Engineer: The target is a short-chain dehydrogenase from Gryllus longicercus: MKAHGVDDGHIIHISSMAGHLDASWPKMAIYSASKHAVRVLTEGLRKELVAAKSRIRVTEVSPGFVKTDILESSGVDSETLKRLEKIPFMQPEDIADIVLYALGVPPHVQIHEVMVYPVGQ

The starting minibinder is: QTQRVIITVRAFHFDDDDDDDDDDGFHVKIARMIFFGPRDLNDPDVRKEVREKIILLIREAFQ

Predicted complex (target, then binder):
Amino acid sequence: MKAHGVDDGHIIHISSMAGHLDASWPKMAIYSASKHAVRVLTEGLRKELVAAKSRIRVTEVSPGFVKTDILESSGVDSETLKRLEKIPFMQPEDIADIVLYALGVPPHVQIHEVMVYPVGQ
Amino acid sequence: QTQRVIITVRAFHFDDDDDDDDDDGFHVKIARMIFFGPRDLNDPDVRKEVREKIILLIREAFQ
């Protein structure tokens, strides 16, 4: 990486609340607390990279609800589908475009965190 | 103008405890990881390739 004067290191970490459709208050509070813990650990990683004289950048992407193929496939009952129709979602394409934007900023710019939610969440 | 890229997805997961374990049902797991060697994201064809792979990563990881 550094041997040629080219900065080509970028770590993108995407957080997901997978495996749960229930956004009950207790689960959302635990998720929120976990996000703060990840933020602290990620800052520690950035400090370690600076101490090592690395130009590797670290960006955290924290999306809200994202519509996946499993939500659109068979095996989901009609009552669950009815509830899912009411949830505002983003598409995977929306998140991918955010990641590409972060990858494309000038080498001296480091985006630390992007929180991105669908309108209505 | 090239960069090496690591993209990881971390899943925050609430499991109902259906085993004999006494877990409280909250876990953090690395669900998916993609590594790209050097890529020039100013090249539109490269951007399209990277975009499609990121979309697939997200679709698989958010299940």

Analyst: All structures and outcomes here come from computational prediction, not from an assay.

Engineer: The first round makes Val5→Thr, Ile58→Thr and Arg59→Phe in the binder. On the target, Val5 touches Leu103, Ile58 touches Pro92, Ile95 and Ala96, and Arg59 forms a salt bridge with Glu93. Might this variant be expected to bind more poorly?

Analyst: Yes, poorer binding is expected. The pose shifts, Thr5 has no stable contact, Thr58 loses target Ala96, and Phe59 moves to target Thr68 and Asp69. Giving up both hydrophobic packing and a charge pair probably hurts, though the substitutions can't be separated.

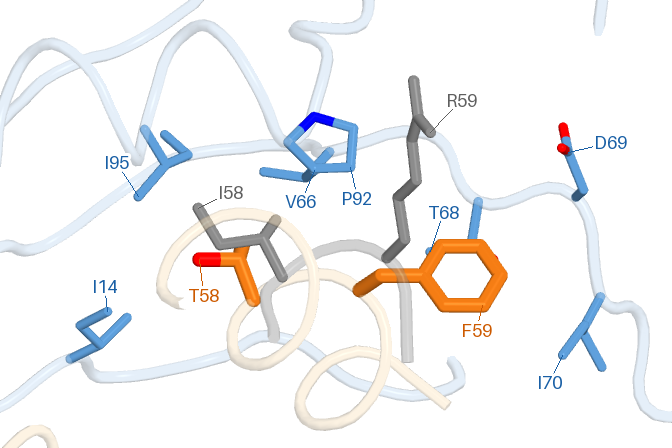
Ile58→Thr and Arg59→Phe near target Thr68, Asp69, Pro92 and Ile95, with old side chains gray, new ones orange and target residues blue. In every panel, a dashed line is a polar contact in that particular model; a bond that most other predictions lack is treated as absent in the text.

Engineer: Next come Thr8→Phe, Val50→Trp and Arg51→Lys. Thr8, in the binder's first strand, makes backbone hydrogen bonds with target Ile12 and Ile14. In its helix, Val50 and Arg51 touch target Leu100, and Arg51 pairs with target Asp97. Which direction does predicted affinity move?

Analyst: It stays about level, although the pose is different. Phe8 has no lasting contact and Trp50 only grazes Leu100. Lys51 keeps the salt bridge, as another positive side chain can. The starting sequence remains the working design.

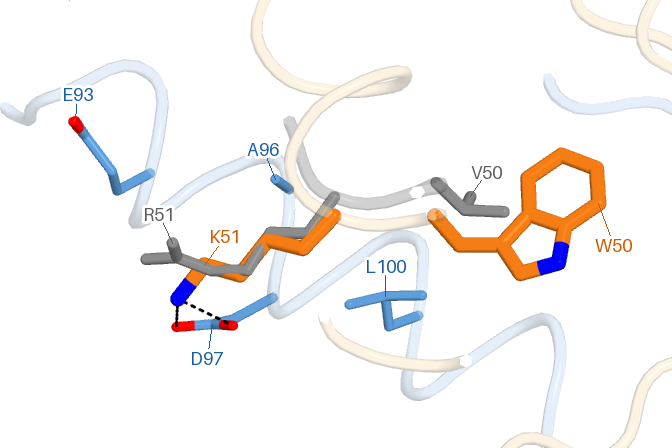
Arg51→Lys and Val50→Trp beside target Glu93, Ala96, Asp97 and Leu100.

Engineer: Does Val5→Arg alone, at the strand position touching target Leu103, reduce predicted affinity?

Analyst: Yes, it seems to decrease. Arg5 finds no stable partner, the pose shifts, and backbone bonds to target His10 disappear. A long, charged side chain is probably a poor substitute for compact valine against leucine.

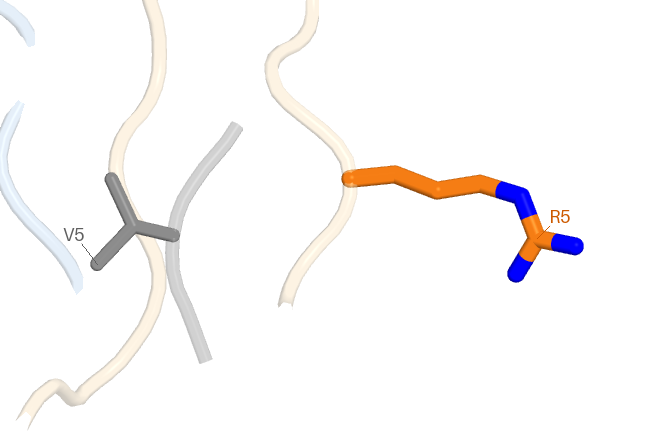
Val5→Arg, with the old binder laid onto the new pose.

Engineer: Consider Ile6→Val, Val9→Ile and Gln63→Asn. Ile6 bonds through its backbone to target His10 and Ile12, Val9 rests on target Ile14, and the terminal Gln63 on target Ile70. I'm curious whether the model holds the target more firmly.

Analyst: No, about as firmly. Ile9 reaches both Ile12 and Ile14, Asn63 barely reaches the target, and several strand hydrogen bonds go, including that from position 6 to Ile12. These conservative changes may offset one another.

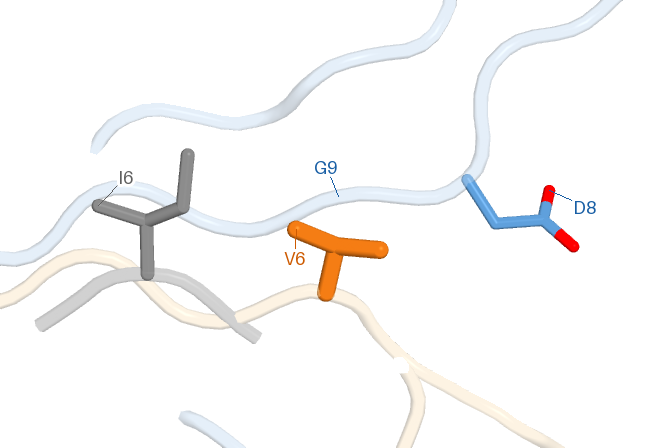
Ile6→Val near target Asp8 and Gly9, with the old binder laid onto the new pose.

Engineer: Tell me whether Val50→His, at the helix position against target Leu100, makes predicted binding better or worse.

Analyst: Neither; it looks about equal. His50 only brushes Leu100, and the pose shifts, with binder Phe26 gaining target Met17 and Tyr31. Together with the tryptophan variant, this suggests that close packing at position 50 is dispensable.

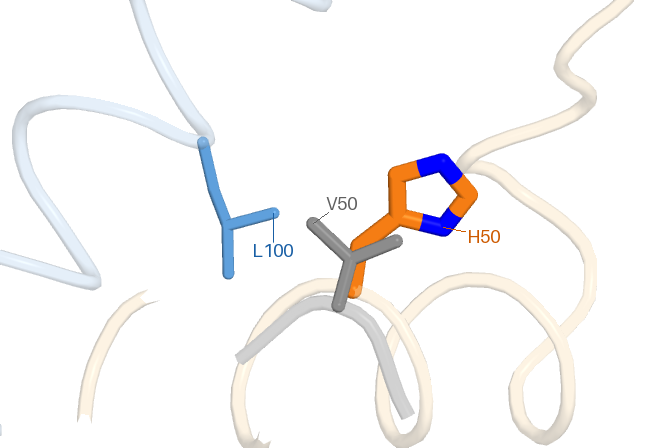
Val50→His beside target Leu100.

Engineer: Gln3, early in the binder's first strand, touches target Asp8 and hydrogen-bonds to the backbone of target Leu103. Might Gln3→Phe be expected to bind more poorly?

Analyst: No, it should bind far better, and it becomes the working design. Phe3 gives up the hydrogen bond and lies against target Asp8 and Gly9. A flat ring may suit the exposed backbone around a glycine, helping to seat this end of the strand.

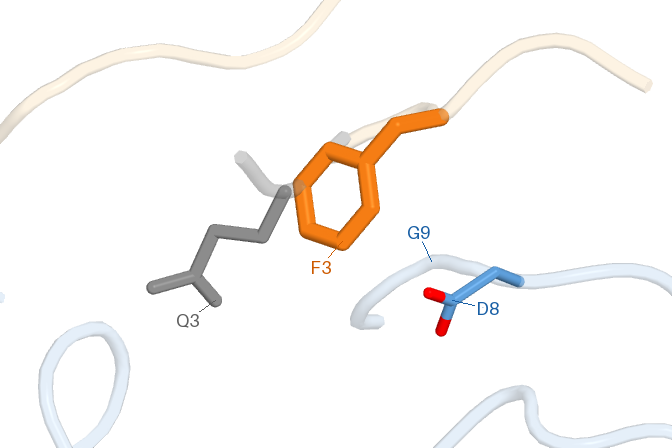
Gln3→Phe by target Asp8 and Gly9, with the old binder laid onto the new pose.

Engineer: Phe62, at the end of the binder's helix, contacts target Ser16, Ala18, Val66 and Thr68. Which way does predicted affinity move with Phe62→Leu?

Analyst: Sharply downward. Leu62 keeps only Val66, and the binder adopts a different pose. Leucine is hydrophobic too, but it probably lacks the breadth to span the target's strand and loop as the ring does.

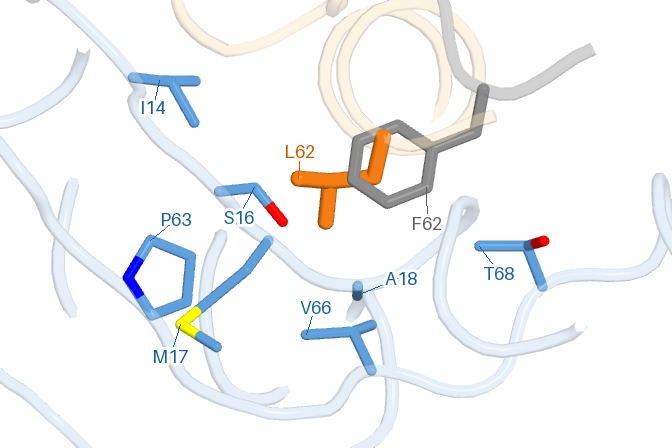
Phe62→Leu with target Ser16, Ala18, Val66 and Thr68.

Engineer: Now Arg4→Lys, Arg10→Lys and Gln63→Leu. Arg4 makes a backbone bond with target His10. Arg10 does so with target Ile14 and Ser16 and leans on target His13, while Gln63 skims target Asp69. Do these reduce predicted affinity?

Analyst: Yes, it seems to fall. Both lysines keep those backbone bonds and Leu63 meets target Ile70, but Lys10 loses His13. Arginine's flat guanidinium group may suit that ring better, though any of the three could be responsible.

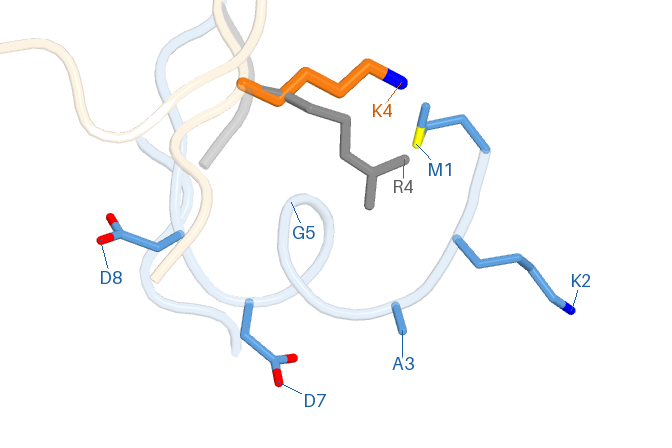
Arg4→Lys near target Gly5, Asp7 and Asp8.

Engineer: Take Phe3→His, Phe12→Pro and His13→Arg, all in the binder's first strand. Phe3 covers target Asp8 and Gly9, and His13 touches target Ala18. Phe12 lies against target Tyr31 and Ser34, with backbone bonds to target Ser16 and Ala18. Is the target modelled as more firmly bound?

Analyst: No, far less firmly. The pose shifts, none of the new residues holds a contact, and binder Phe14 loses its packing too. Proline is the natural suspect, because it lacks the backbone NH used in strand pairing and removes an aromatic ring.

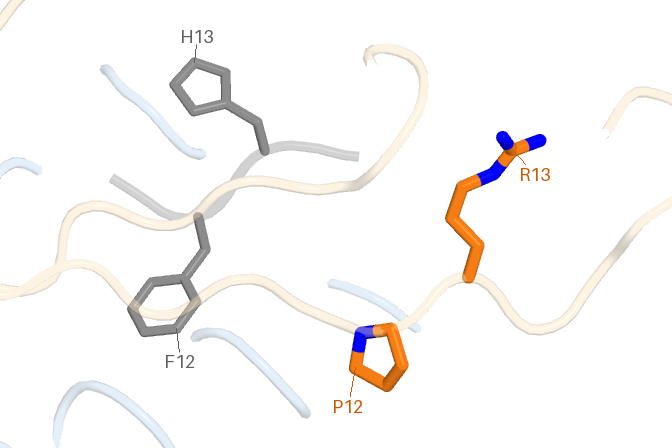
Phe12→Pro and His13→Arg, with the old binder laid onto the new pose.

Engineer: This round combines Phe3→His and His13→Arg, at those same contacts, with Asp18→Ser in a binder loop that has no stable target contact there. Is predicted binding better or worse than the working design's?

Analyst: Better, and all three carry into the working design. His3 both touches and hydrogen-bonds to target Asp8, Arg13 keeps target Ala18, and Ser18 stays free. A ring that can donate a hydrogen bond plausibly suits aspartate, but no substitution is isolated. The result also strengthens the case against Pro12.

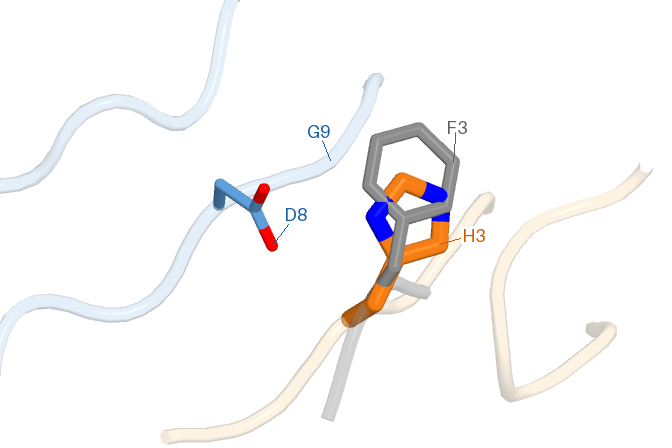
Phe3→His beside target Asp8 and Gly9.

Engineer: The binder's Ala11 sits in the strand, only just reaching target Ser16 and Ala18. Might Ala11→Val be expected to bind more poorly?

Analyst: No, binding should be similar, so the working design keeps alanine. Val11 settles against Ala18, while binder Phe12 loses target Ser15. There seems to be room for a slightly larger side chain, with little to gain.

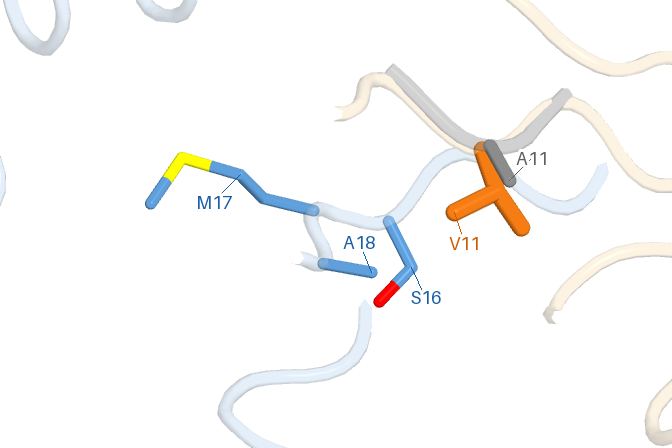
Ala11→Val beside target Ser16, Met17 and Ala18.

Engineer: Next are Arg10→Phe, Gly37→Ser and Ala61→Leu. Arg10 pairs its backbone with target Ile14 and Ser16, while the loop's Gly37 and the helix's Ala61 have no regular contact. Where does predicted affinity go?

Analyst: Downward. Leu61 reaches target Ile14 and Ser16, but the pose shifts, Phe10 and Ser37 hold nothing, and binder His3 loses its bond to target Asp8. Added bulk at position 10 or 61 may displace the strand.

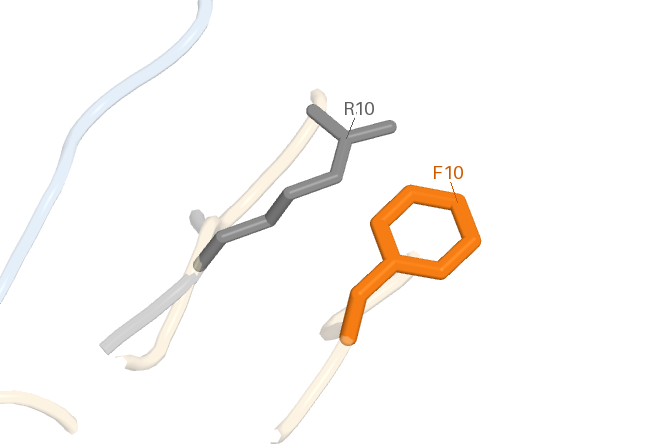
Arg10→Phe, with the old binder laid onto the new pose.

Engineer: Binder Phe12 now lies against target Ser15, Tyr31 and Ser34, with its backbone paired to target Ser16 and Ala18. Does Phe12→Tyr reduce predicted affinity?

Analyst: Yes, it seems to drop steeply. The pose is different, with Tyr12 against target Leu41 instead. The original site may accommodate an extra hydroxyl poorly, since a buried polar group needs both space and a partner.

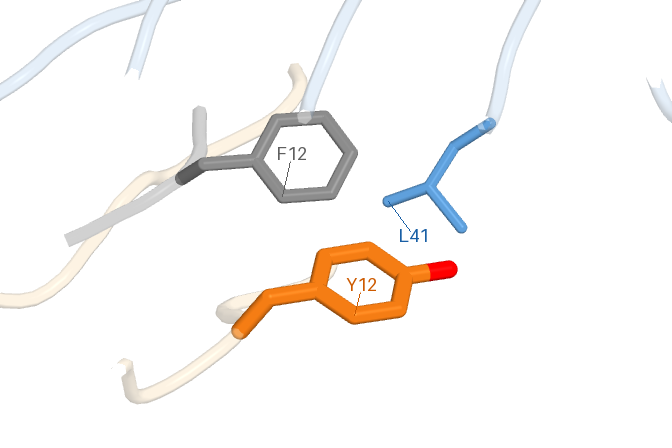
Phe12→Tyr by target Leu41, with the old binder laid onto the new pose.

Engineer: Now Phe12→Tyr comes with His3→Arg and Arg51→Asn. His3 bonds to target Asp8, and Arg51 pairs with target Asp97 while touching Glu93 and Leu100. I'm curious whether the modelled hold is firmer than the working design's.

Analyst: No, it is less firm. Tyr12 stays by target Tyr31 and Ser34 this time, so tyrosine can fit, though it loses Ser15. Arg3 bonds to target His10 and Leu103 but approaches the like charge of target Arg57, and short, neutral Asn51 loses the salt bridge. Each could contribute.

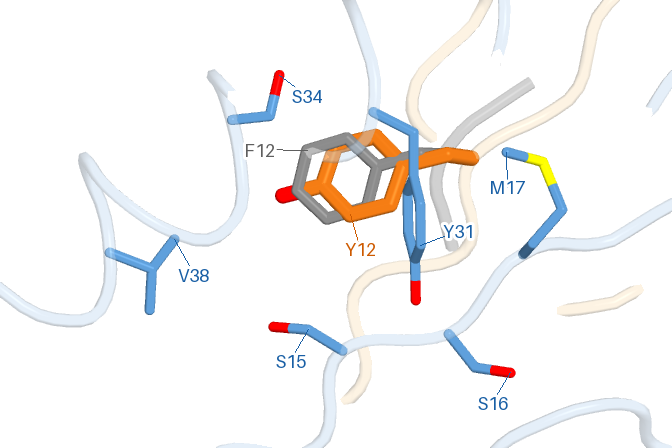
Phe12→Tyr among target Ser15, Tyr31, Ser34 and Val38.

Engineer: Consider Val9→Gly, Arg10→Met and Arg13→His in the binder's strand. Val9 rests on target Ile14, Arg10 bonds to the backbone of target Ile14 and Ser16, and Arg13 touches target Ala18. Is predicted binding better or worse?

Analyst: Far worse, in a different pose. Gly9 and His13 have no lasting contacts, and Met10 merely grazes target His13. Glycine removes a hydrophobic side chain and makes strands more flexible, so it may undermine the pairing, though it doesn't come alone.

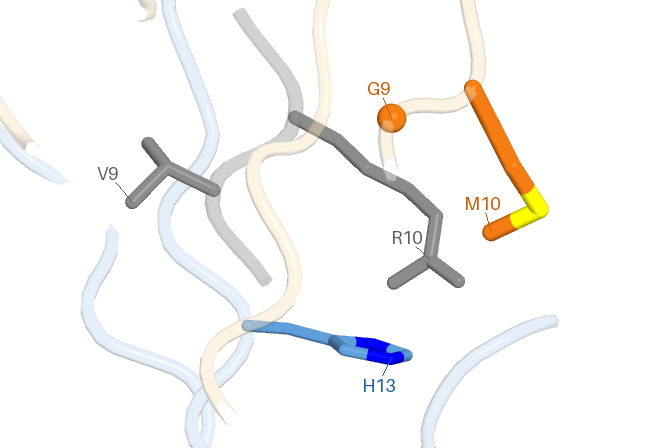
Arg10→Met and Val9→Gly near target His13, with the old binder laid onto the new pose.

Engineer: Take His3→Gln, Val5→Ile and Ile55→Val. His3 bonds to target Asp8, Val5 now touches target His10, and the helix's Ile55 touches target Glu93 and Ala96. Might this be expected to bind more poorly?

Analyst: Yes, poorer binding is expected. Gln3 turns to target His10 and Leu103, Ile5 also meets Leu103, and Val55 trades Ala96 for target Pro92. Losing the ring at position 3 is a plausible cause, given the earlier gain when phenylalanine replaced glutamine.

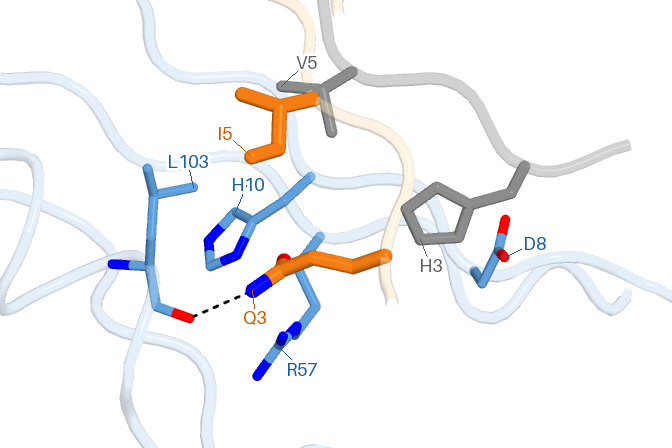
His3→Gln and Val5→Ile near target Asp8, His10 and Leu103, with the old binder laid onto the new pose.

Engineer: The binder's Thr2 makes a backbone hydrogen bond with target Asp8. Which direction does predicted affinity move with Thr2→Glu?

Analyst: A long way downward. Glu2 holds no contact. Its negative charge may be repelled by target Asp7 and Asp8, and glutamate favors strands less than threonine does, but the few contact changes don't explain so large a drop.

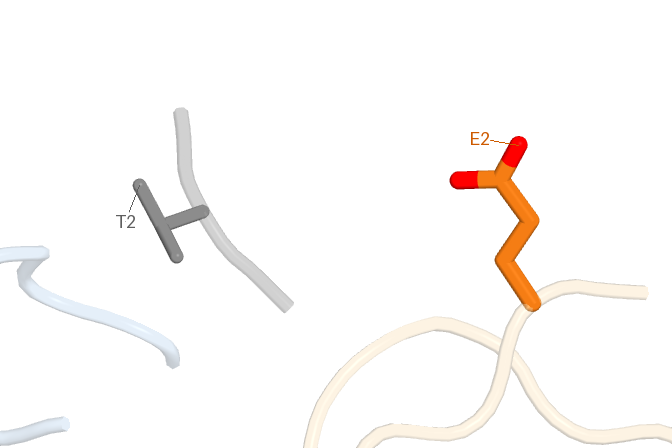
Thr2→Glu, with the old binder laid onto the new pose.

Engineer: Binder Thr8 pairs its backbone with target Ile12 and Ile14. Does Thr8→Val reduce predicted affinity?

Analyst: Yes, it seems to decrease greatly. Val8 pairs with target His10 and Ile12 instead, so the strand slips by two residues. Why is unclear: valine resembles threonine in shape, and the earlier Phe8 combination also lacked the hydroxyl without a predicted penalty.

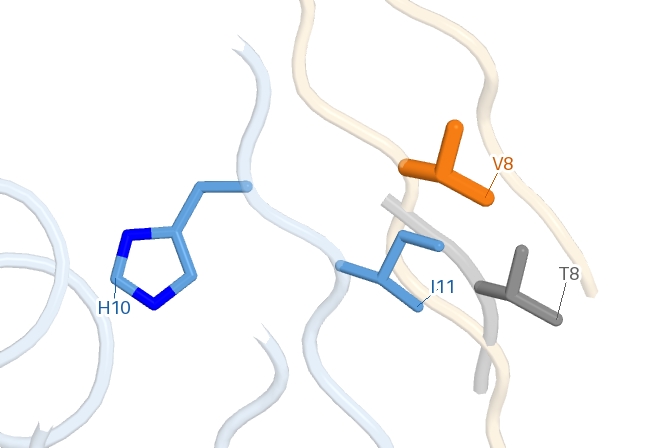
Thr8→Val by target His10 and Ile11, with the old binder laid onto the new pose.

Engineer: Which design comes out best overall?

Analyst: The one carrying Gln3→His, His13→Arg and Asp18→Ser. It is predicted to bind far better than the start, with a confidently modelled interface: QTHRVIITVRAFRFDDDSDDDDDDGFHVKIARMIFFGPRDLNDPDVRKEVREKIILLIREAFQ

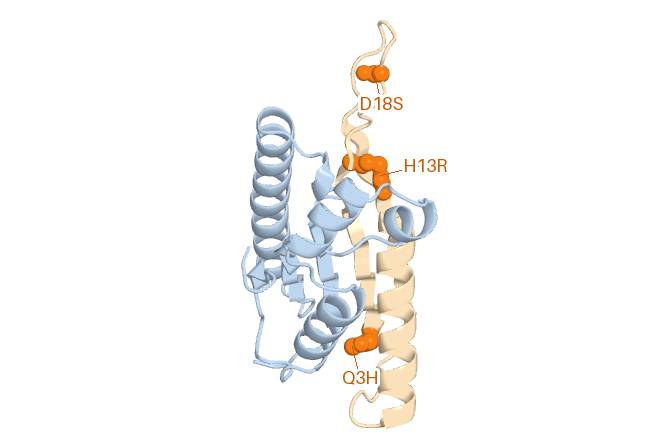
The whole final complex, with the target pale blue, the binder pale orange and side chains that differ from the start as orange spheres.

Engineer: What does this target want from a binder?

Analyst: The predictions favor a strand whose even-numbered residues from 2 to 12 pair with the target's backbone from Asp8 to Ala18. Along it, they favor threonine at binder positions 2 and 8, a ring such as histidine or phenylalanine at 3, valine at 5, a branched hydrophobic residue at 9 and, less certainly, arginine at 10. Binder Phe12, Phe14 and Phe26 cover the target helix around Ile30, Tyr31 and Ser34.

On the binder's helix, the favored design sets Ile54, Ile55 and Ile58 against the target surface from Pro92 to Leu100, with positive side chains at 51 and 59 facing target Asp97 and Glu93. Phe62 appears to need its ring, while positions 11 and 50 look more tolerant.

The predictions argue against glutamate at binder position 2, arginine at 5, valine at 8, tyrosine at 12 and leucine at 62. From combined substitutions, they also disfavor proline or glycine within the pairing strand.